# Minibinder variants against a Roseibium SRPBCC domain

Target, from an SRPBCC domain-containing protein of Roseibium sp.: MTLEKSVSIAVTSNAVFNALTSPQEIVKHFPFEAVTSDCREDGEITFQGAVNGVPFTDYGRITRFEPGKAFAYRYWSTNHGTERRPENELEVRYEIVAGQDQTHLKVVQDRISSPDYFDMMNTAWDHLLGALKQNLESRS

Starting minibinder, 66 residues: QDEESKKDERIAQALILIFIRFQPQQGGNKDFLKKVFSNVDDIGNPSLKKFLEDFYDSMMKFVESQ

Modelled complex:
Amino acid sequence: MTLEKSVSIAVTSNAVFNALTSPQEIVKHFPFEAVTSDCREDGEITFQGAVNGVPFTDYGRITRFEPGKAFAYRYWSTNHGTERRPENELEVRYEIVAGQDQTHLKVVQDRISSPDYFDMMNTAWDHLLGALKQNLESRS
Amino acid sequence: QDEESKKDERIAQALILIFIRFQPQQGGNKDFLKKVFSNVDDIGNPSLKKFLEDFYDSMMKFVESQ
């Protein structure tokens, strides 16, 4: 199953892109503690955080980096309990389309094999995308 | 809002992020999940607590069934 979630945000497409790609912006919108990024296709991106005092690191490689249009990466996390191999990597894909007075943001995730888990994933993304929308629109 | 609500929202956002980025795969790290979700008991808002318990149950069910 493939999840696609969309939100419309009353800011520029560049503002949405920066919120998703700039290390300093990412930590304002997502509960990571630190981010480093090469900010280019085929570059590295690393997310560090802790939840309930338990640290984790997500190691990523950027697969799309198109300012104002697209951002995607494959990653593996120290919290996955798997070996770091291509078949164990996950992917996050964002697509951004500038409209007349708003920007359309779409997130895509593949390989969701359970219908019940798919429903929970939809709800989880609604929460995160809603929070992102609210944060960005409050700053404008 | 108040300090309780801010604490609840910080916990919720972190756990929802973990849920999204963990994605169920065979052999997922059960110990990690149990440790990070132990703070659901500290959520003051009953509706939010139940909501996060459902995420935990869904993740554990899938990890254990694969």
């Amino acid at each position: 199953m493939t999840l696609e979630k969309s939100v419309s945000i009353a800011v520029t497409s560049n503002a949405v892109f920066n919120a998703l790609t700039s290390p300093q912006e990412i930590v304002k919108h997502f509960p990571f503690e630190a981010v480093t990024s090469d900010c280019r296709e085929d570059g590295e991106i690393t997310f560090q955080g802790a939840v309930n005092g338990v640290p984790f690191t997500d190691y990523g490689r950027i697969t799309r980096f198109e300012p104002g249009k697209a951002f995607a990466y494959r990653y593996w996390s120290t919290n996955h309990g798997t070996e770091r191999r291509p078949e164990n990597e996950l992917e996050v894909r964002y697509e951004i389309v500038a409209g007349q007075d708003q920007t359309h943001l779409k997130v895509v995730q593949d390989r969701i094999s359970s219908p019940d888990y798919f429903d929970m994933m939809n709800t989880a993304w609604d929460h995160l995308l809603g929070a992102l929308k609210q944060n960005l629109e409050s700053r404008s | 809002q108040d300090e309780e609500s801010k604490k609840d929202e910080r916990i919720a956002q972190a756990l929802i992020l973990i849920f999204i980025r963990f994605q169920p795969q065979q052999g997922g790290n059960k110990d990690f999940l149990k440790k990070v979700f132990s703070n659901v008991d500290d959520i003051g808002n009953p509706s939010l607590k139940k909501f996060l318990e459902d995420f935990y149950d869904s993740m554990m069910k899938f990890v254990e069934s694969q």

The target site combined helical residues, including Y117, M120, A124 and L128, with strand residues such as V51, D58 and Y75, and loops around P31 and H80. The binder met it with three helices and the loop following helix 1.

All structures and the effects of each sequence change were computed, not measured. Each variant was compared with the parent sequence, the best design so far, and its replacements were carried forward only where stated.

## 1. E9Q and L17R

In binder helix 1, E9 hydrogen-bonded to target H127, and L17 lay against target P31 and F32. Replacing both was strongly disfavored by the calculation. No reliable binding pose emerged. A charge facing that nonpolar patch was a plausible cause, although the two effects could not be separated.

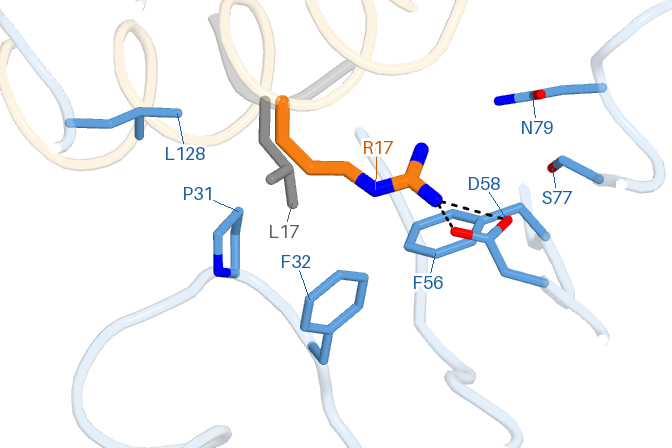
L17R, with the old side chain gray, the new one orange and target residues, including P31, F32 and L128, blue. In every panel, a dashed line is a polar contact in that particular model; the text goes by what most predictions agree on, which may be fewer bonds.

## 2. Q23K and F62L

Binder loop residue Q23 touched target L90 and M121, while F62 in helix 3 rested on target S114. The variant scored level with the parent sequence. K23 reached target H80 and L90, and L62 met target Y117, so new contacts may have offset the lost ones.

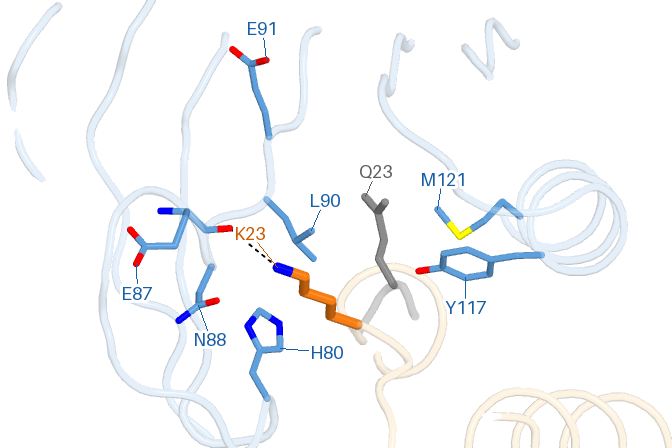
Q23K with target H80, L90, Y117 and M121.

## 3. F22M

F22, in the binder loop, sat against target N79 and H80. Methionine was predicted to improve binding, and this variant became the parent sequence. M22 kept both partners, while binder Q25 gained hydrogen bonds to the target backbone at R111 and S113. A slimmer, more flexible side chain may have let the loop settle.

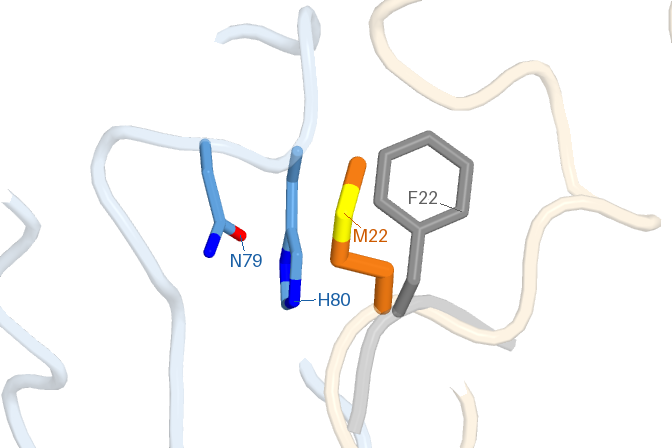
F22M beside target N79 and H80.

## 4. I20L and Q23P

I20 in binder helix 1 contacted target M121, A124, W125 and L128; binder Q23 touched target L90, Y117 and M121. Predicted affinity was essentially unchanged. L20 retained the same hydrophobic neighbors, as might be expected of an isomer, and P23 lay against target H80 and L90. Binder Q25 lost its hydrogen bonds to the target backbone without an evident net cost.

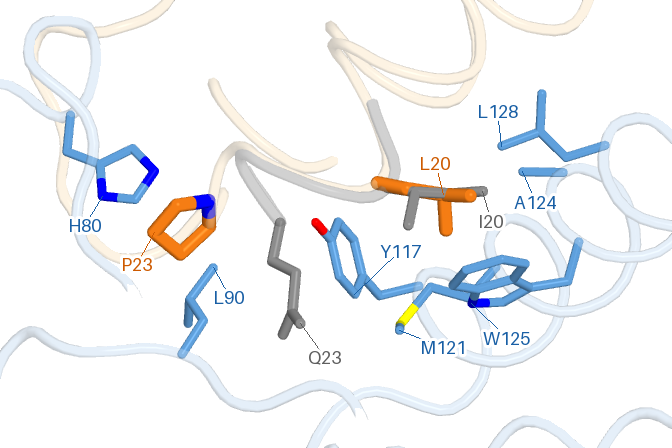
I20L and Q23P with target H80, L90, M121, W125 and L128.

## 5. Q23P and S58R

Binder Q23 again started against target L90, Y117 and M121, and S58 in helix 3 only grazed target M120. The calculation strongly favored the pair, and both replacements entered the parent sequence.

R58 formed salt bridges with target D116 and D119 and leaned on M120. P23 met target H80 and L90, and binder P24 gained target L90 and I112. Since Q23P had appeared in the neutral variant 4, the new charge pairing was the likelier source of the gain, though neither replacement was tested alone.

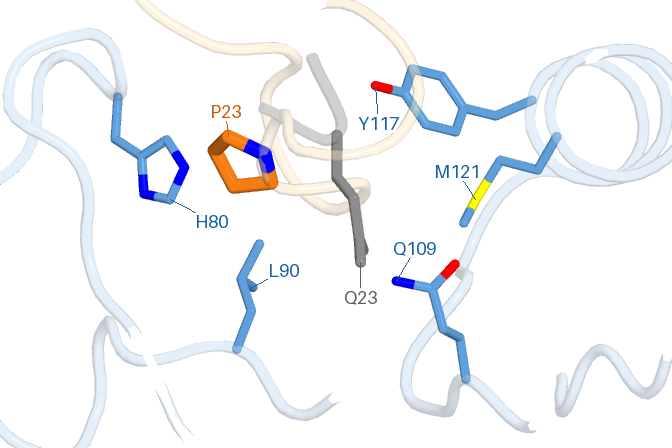
Q23P with target H80, L90, Q109, Y117 and M121.

## 6. L17R

Binder L17, lying against target P31 and F32, was replaced on its own. The variant scored below the parent sequence. R17 kept those neighbors and added target F30, but found no salt bridge. Its charged tip was probably ill suited to the nonpolar rings there, consistent with variant 1.

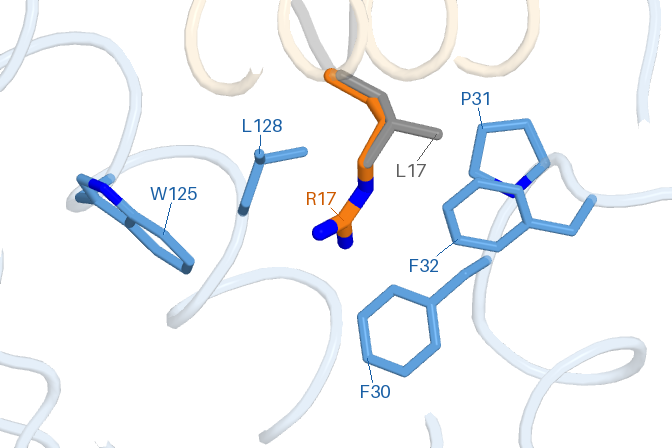
L17R near target F30, P31, F32 and L128.

## 7. F19I and F51Y

F19 in binder helix 1 spanned target Y117, M120, M121 and A124, and F51 in helix 3 touched target T123. Predicted affinity decreased. I19 made only a backbone hydrogen bond to Y117, and Y51 just brushed T123 and A124. Losing the broad ring at position 19 could explain the drop, but the tyrosine may have contributed.

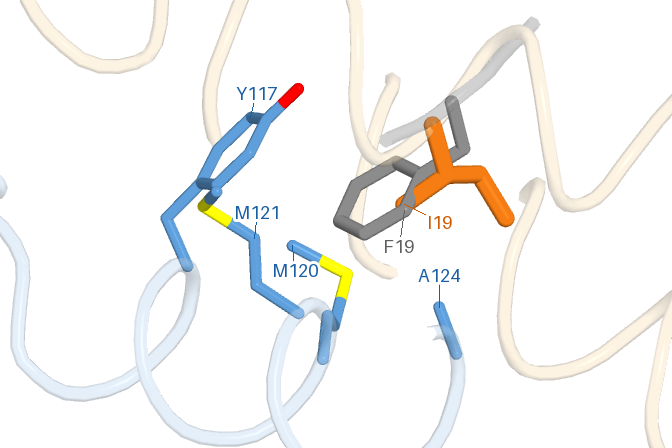
F19I facing target Y117, M120, M121 and A124.

## 8. R58D

Binder R58 paired with target D116 and D119 and touched M120. Reversing its charge was predicted to impair binding severely. The aspartate still reached M120, but the salt bridges were gone. A carboxylate beside two acidic target residues was probably repelled, supporting the value of positive charge here.

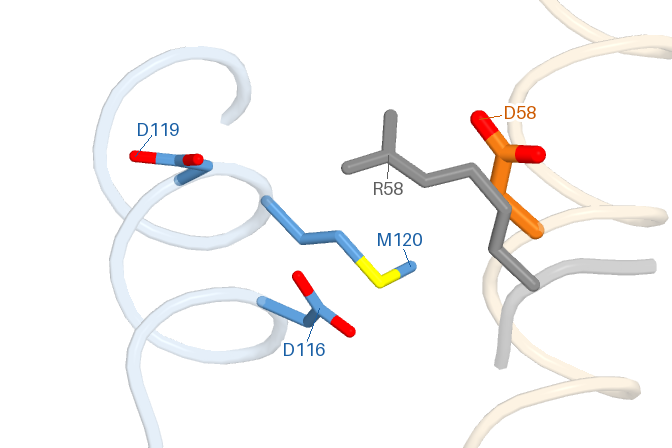
R58D with target D116, D119 and M120.

## 9. R21Q

R21 in binder helix 1 formed a salt bridge with target D58 and contacted target F32 and Y75. It also hydrogen-bonded to target Y73 and, through backbone interactions, to Y75 and H80. Glutamine scored far below the parent sequence.

Q21 kept contact with Y75 and H80 and hydrogen-bonded to D58, but lost F32 and Y73. The shorter, neutral side chain apparently could not match arginine's combination of reach and charge.

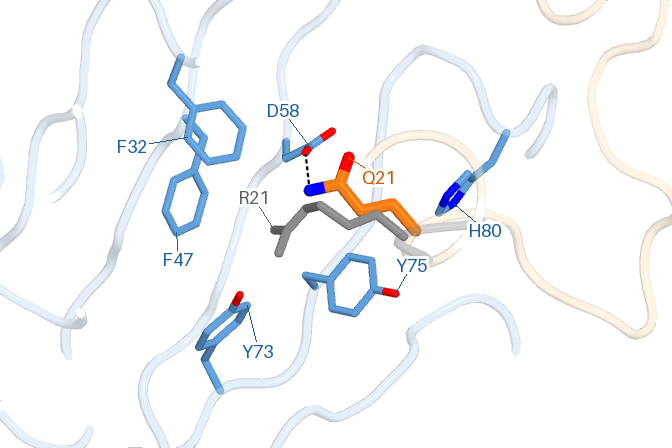
R21Q among target F32, D58, Y73, Y75 and H80.

## 10. L17D and R21L

Binder L17 covered target P31 and F32, and R21 held its network around target D58, Y73 and Y75. Predicted affinity fell sharply with the double replacement. The binder could not be placed with confidence. Adding charge at a nonpolar patch and removing a salt bridge were both likely liabilities, in unknown proportion.

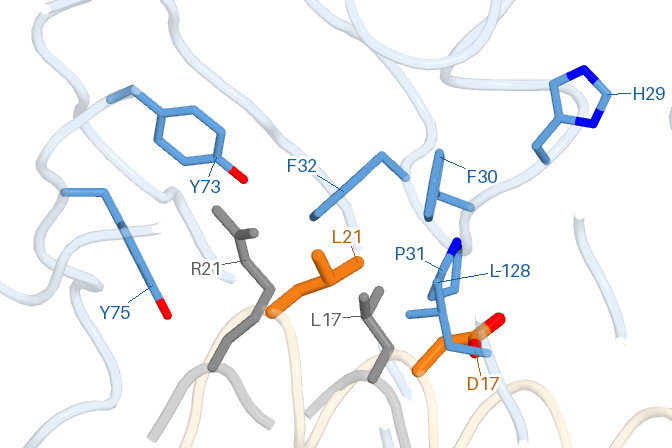
R21L and L17D with target P31, F32, Y73 and Y75.

## 11. A14Y

A14 in binder helix 1 nestled against target P31 and V51. Tyrosine was heavily disfavored by the calculation. Y14 touched the same residues, but binder R21, P24 and Q25 each lost a target contact. The large ring may have nudged the helix and its adjoining loop out of position.

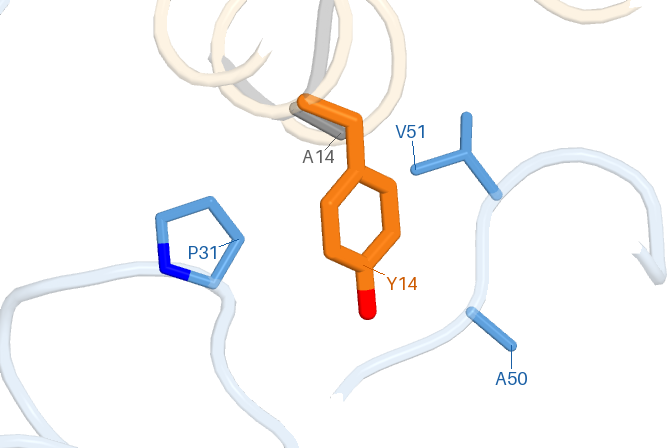
A14Y beside target P31, A50 and V51.

## 12. F19E

The ring of binder F19 lay across target Y117, M120, M121 and A124. With glutamate there, predicted affinity decreased greatly. E19 made only a backbone hydrogen bond to Y117, and binder R58 lost its salt bridge to target D116. Isoleucine had also failed to cover this surface, suggesting that size and shape mattered along with hydrophobicity.

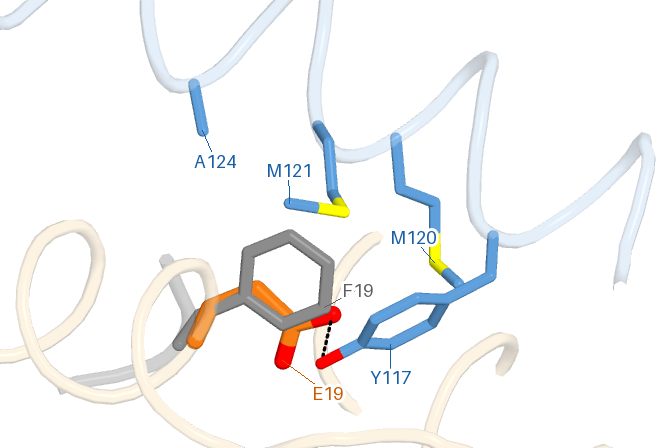
F19E facing target Y117, M120, M121 and A124.

## 13. Q26K

Binder loop residue Q26 made only glancing contact with target H80 and T82. Lysine was predicted to impair binding. K26 had no consistent target partner, while binder P24 lost target L90 and I112, and binder I20 lost target M121. The loop may have shifted, but the contacts gave no clear cause.

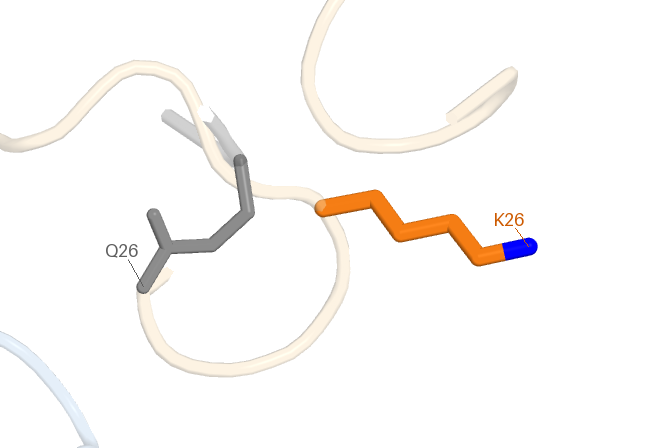
Q26K, with the old binder laid onto the new pose and no target residue close enough to be drawn.

## 14. F62L

F62 in binder helix 3 rested against target S114 and Y117. Leucine scored well below the parent sequence, a large loss. L62 touched target D116 and Y117, and binder R58 lost its salt bridge to D116.

The same replacement had been tolerated alongside Q23K in variant 2, before R58 was present. Its cost therefore seemed to depend on context, perhaps because the aromatic ring helped position the arginine.

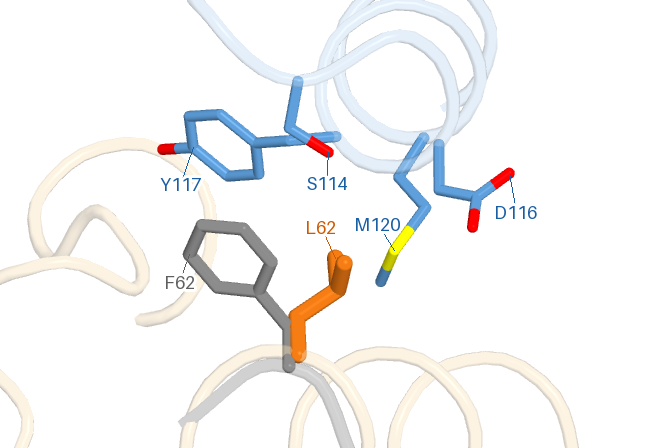
F62L with target S114, D116, Y117 and M120.

## 15. N39D and F51H

N39 in binder helix 2 touched target N52, and binder F51 touched target T123. The calculation showed no real preference between variant and parent sequence. D39 stayed against N52, while H51 only skimmed T123. Both positions appeared fairly tolerant, unless opposing effects had cancelled.

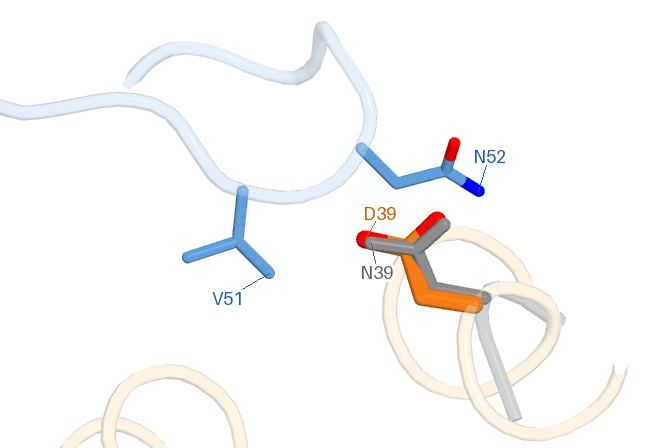
N39D beside target V51 and N52.

## 16. L15V and P24E

L15 in binder helix 1 scarcely reached target V51, whereas loop residue P24 contacted target L90, I112 and Y117. Predicted affinity held roughly steady. V15 had no lasting target contact. E24 lay against target S113 and Y117 and hydrogen-bonded to the backbone of S113 and S114, possibly compensating for the lost nonpolar contacts.

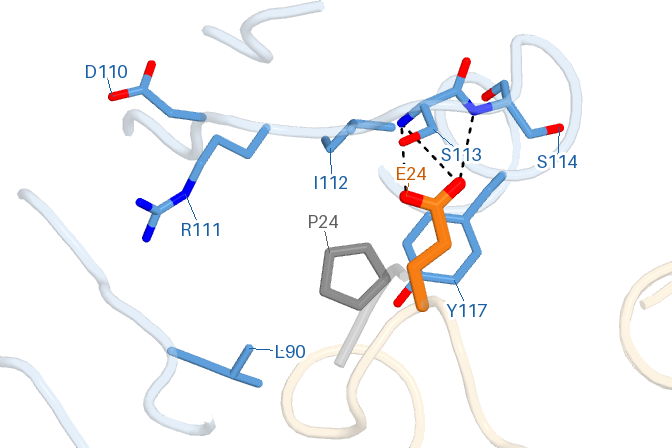
P24E with target L90, I112, S113, S114 and Y117.

## 17. I16L

I16 in binder helix 1 sat against target A124, H127 and L128. Leucine scored above the parent sequence and was carried forward. L16 kept the same partners, but its neighbors adjusted: binder Q13 gained target L128 and binder I20 gained a backbone hydrogen bond to target Q109, while binder F19 lost target A124. Leucine's different branching and greater helix propensity may have allowed a better fit.

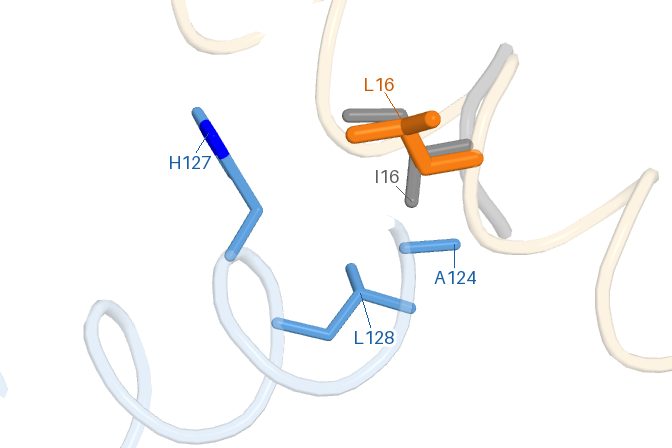
I16L against target A124, H127 and L128.

## 18. R21Q

In the parent sequence now carrying L16, binder R21 still paired with target D58 and contacted target F32, Y73, Y75 and H80. Glutamine was strongly disfavored by the calculation. As in variant 9, Q21 traded the salt bridge for a hydrogen bond and lost F32 and Y73. The repeat suggested that the preference for arginine held in both backgrounds.

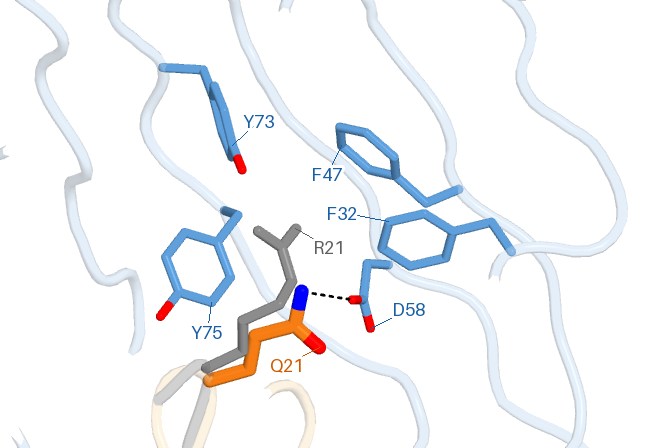
R21Q with target F32, F47, D58, Y73 and Y75.

## The best design

Variant 17 was the best overall, carrying I16L, F22M, Q23P and S58R. It scored far above the starting design, and its interface was predicted with confidence.

Final sequence: QDEESKKDERIAQALLLIFIRMPPQQGGNKDFLKKVFSNVDDIGNPSLKKFLEDFYDRMMKFVESQ

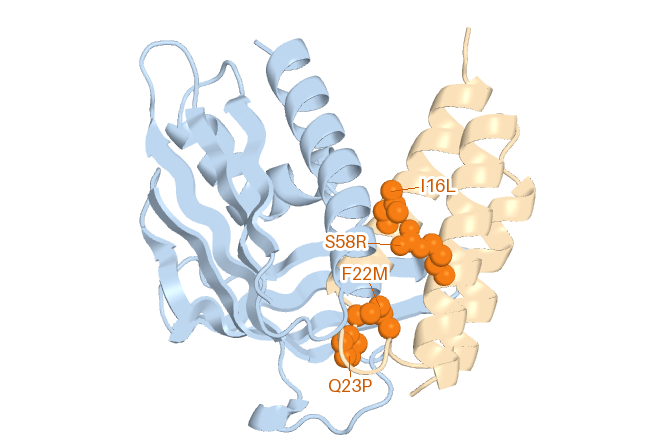
The whole final complex, with the target pale blue, the binder pale orange and side chains that differ from the start as orange spheres.

## What the predictions favored

The predictions favored a largely hydrophobic face on binder helix 1. This meant small alanine at 14 against target P31 and V51, leucine at 16 against target A124, H127 and L128, and nonpolar leucine at 17 against target P31 and F32. Phenylalanine at 19 covered target Y117, M120 and M121, with an aliphatic residue at 20 facing target W125 and L128.

Two binder arginines met the target's acidic groups: R21 at target D58, among the aromatic F32, Y73 and Y75, and R58 at target D116 and D119. With R58 present, phenylalanine was preferred to leucine at binder position 62. In the binder loop, the calculation favored methionine over phenylalanine at 22 and glutamine over lysine at 26, and accommodated proline at 23. Binder positions 15, 24, 39 and 51 accepted some changes, though only tested in pairs.

The changes to avoid, according to the predictions, were bulk at binder position 14, charge at 17 or 19, loss of the arginine at 21, and an acidic side chain at 58.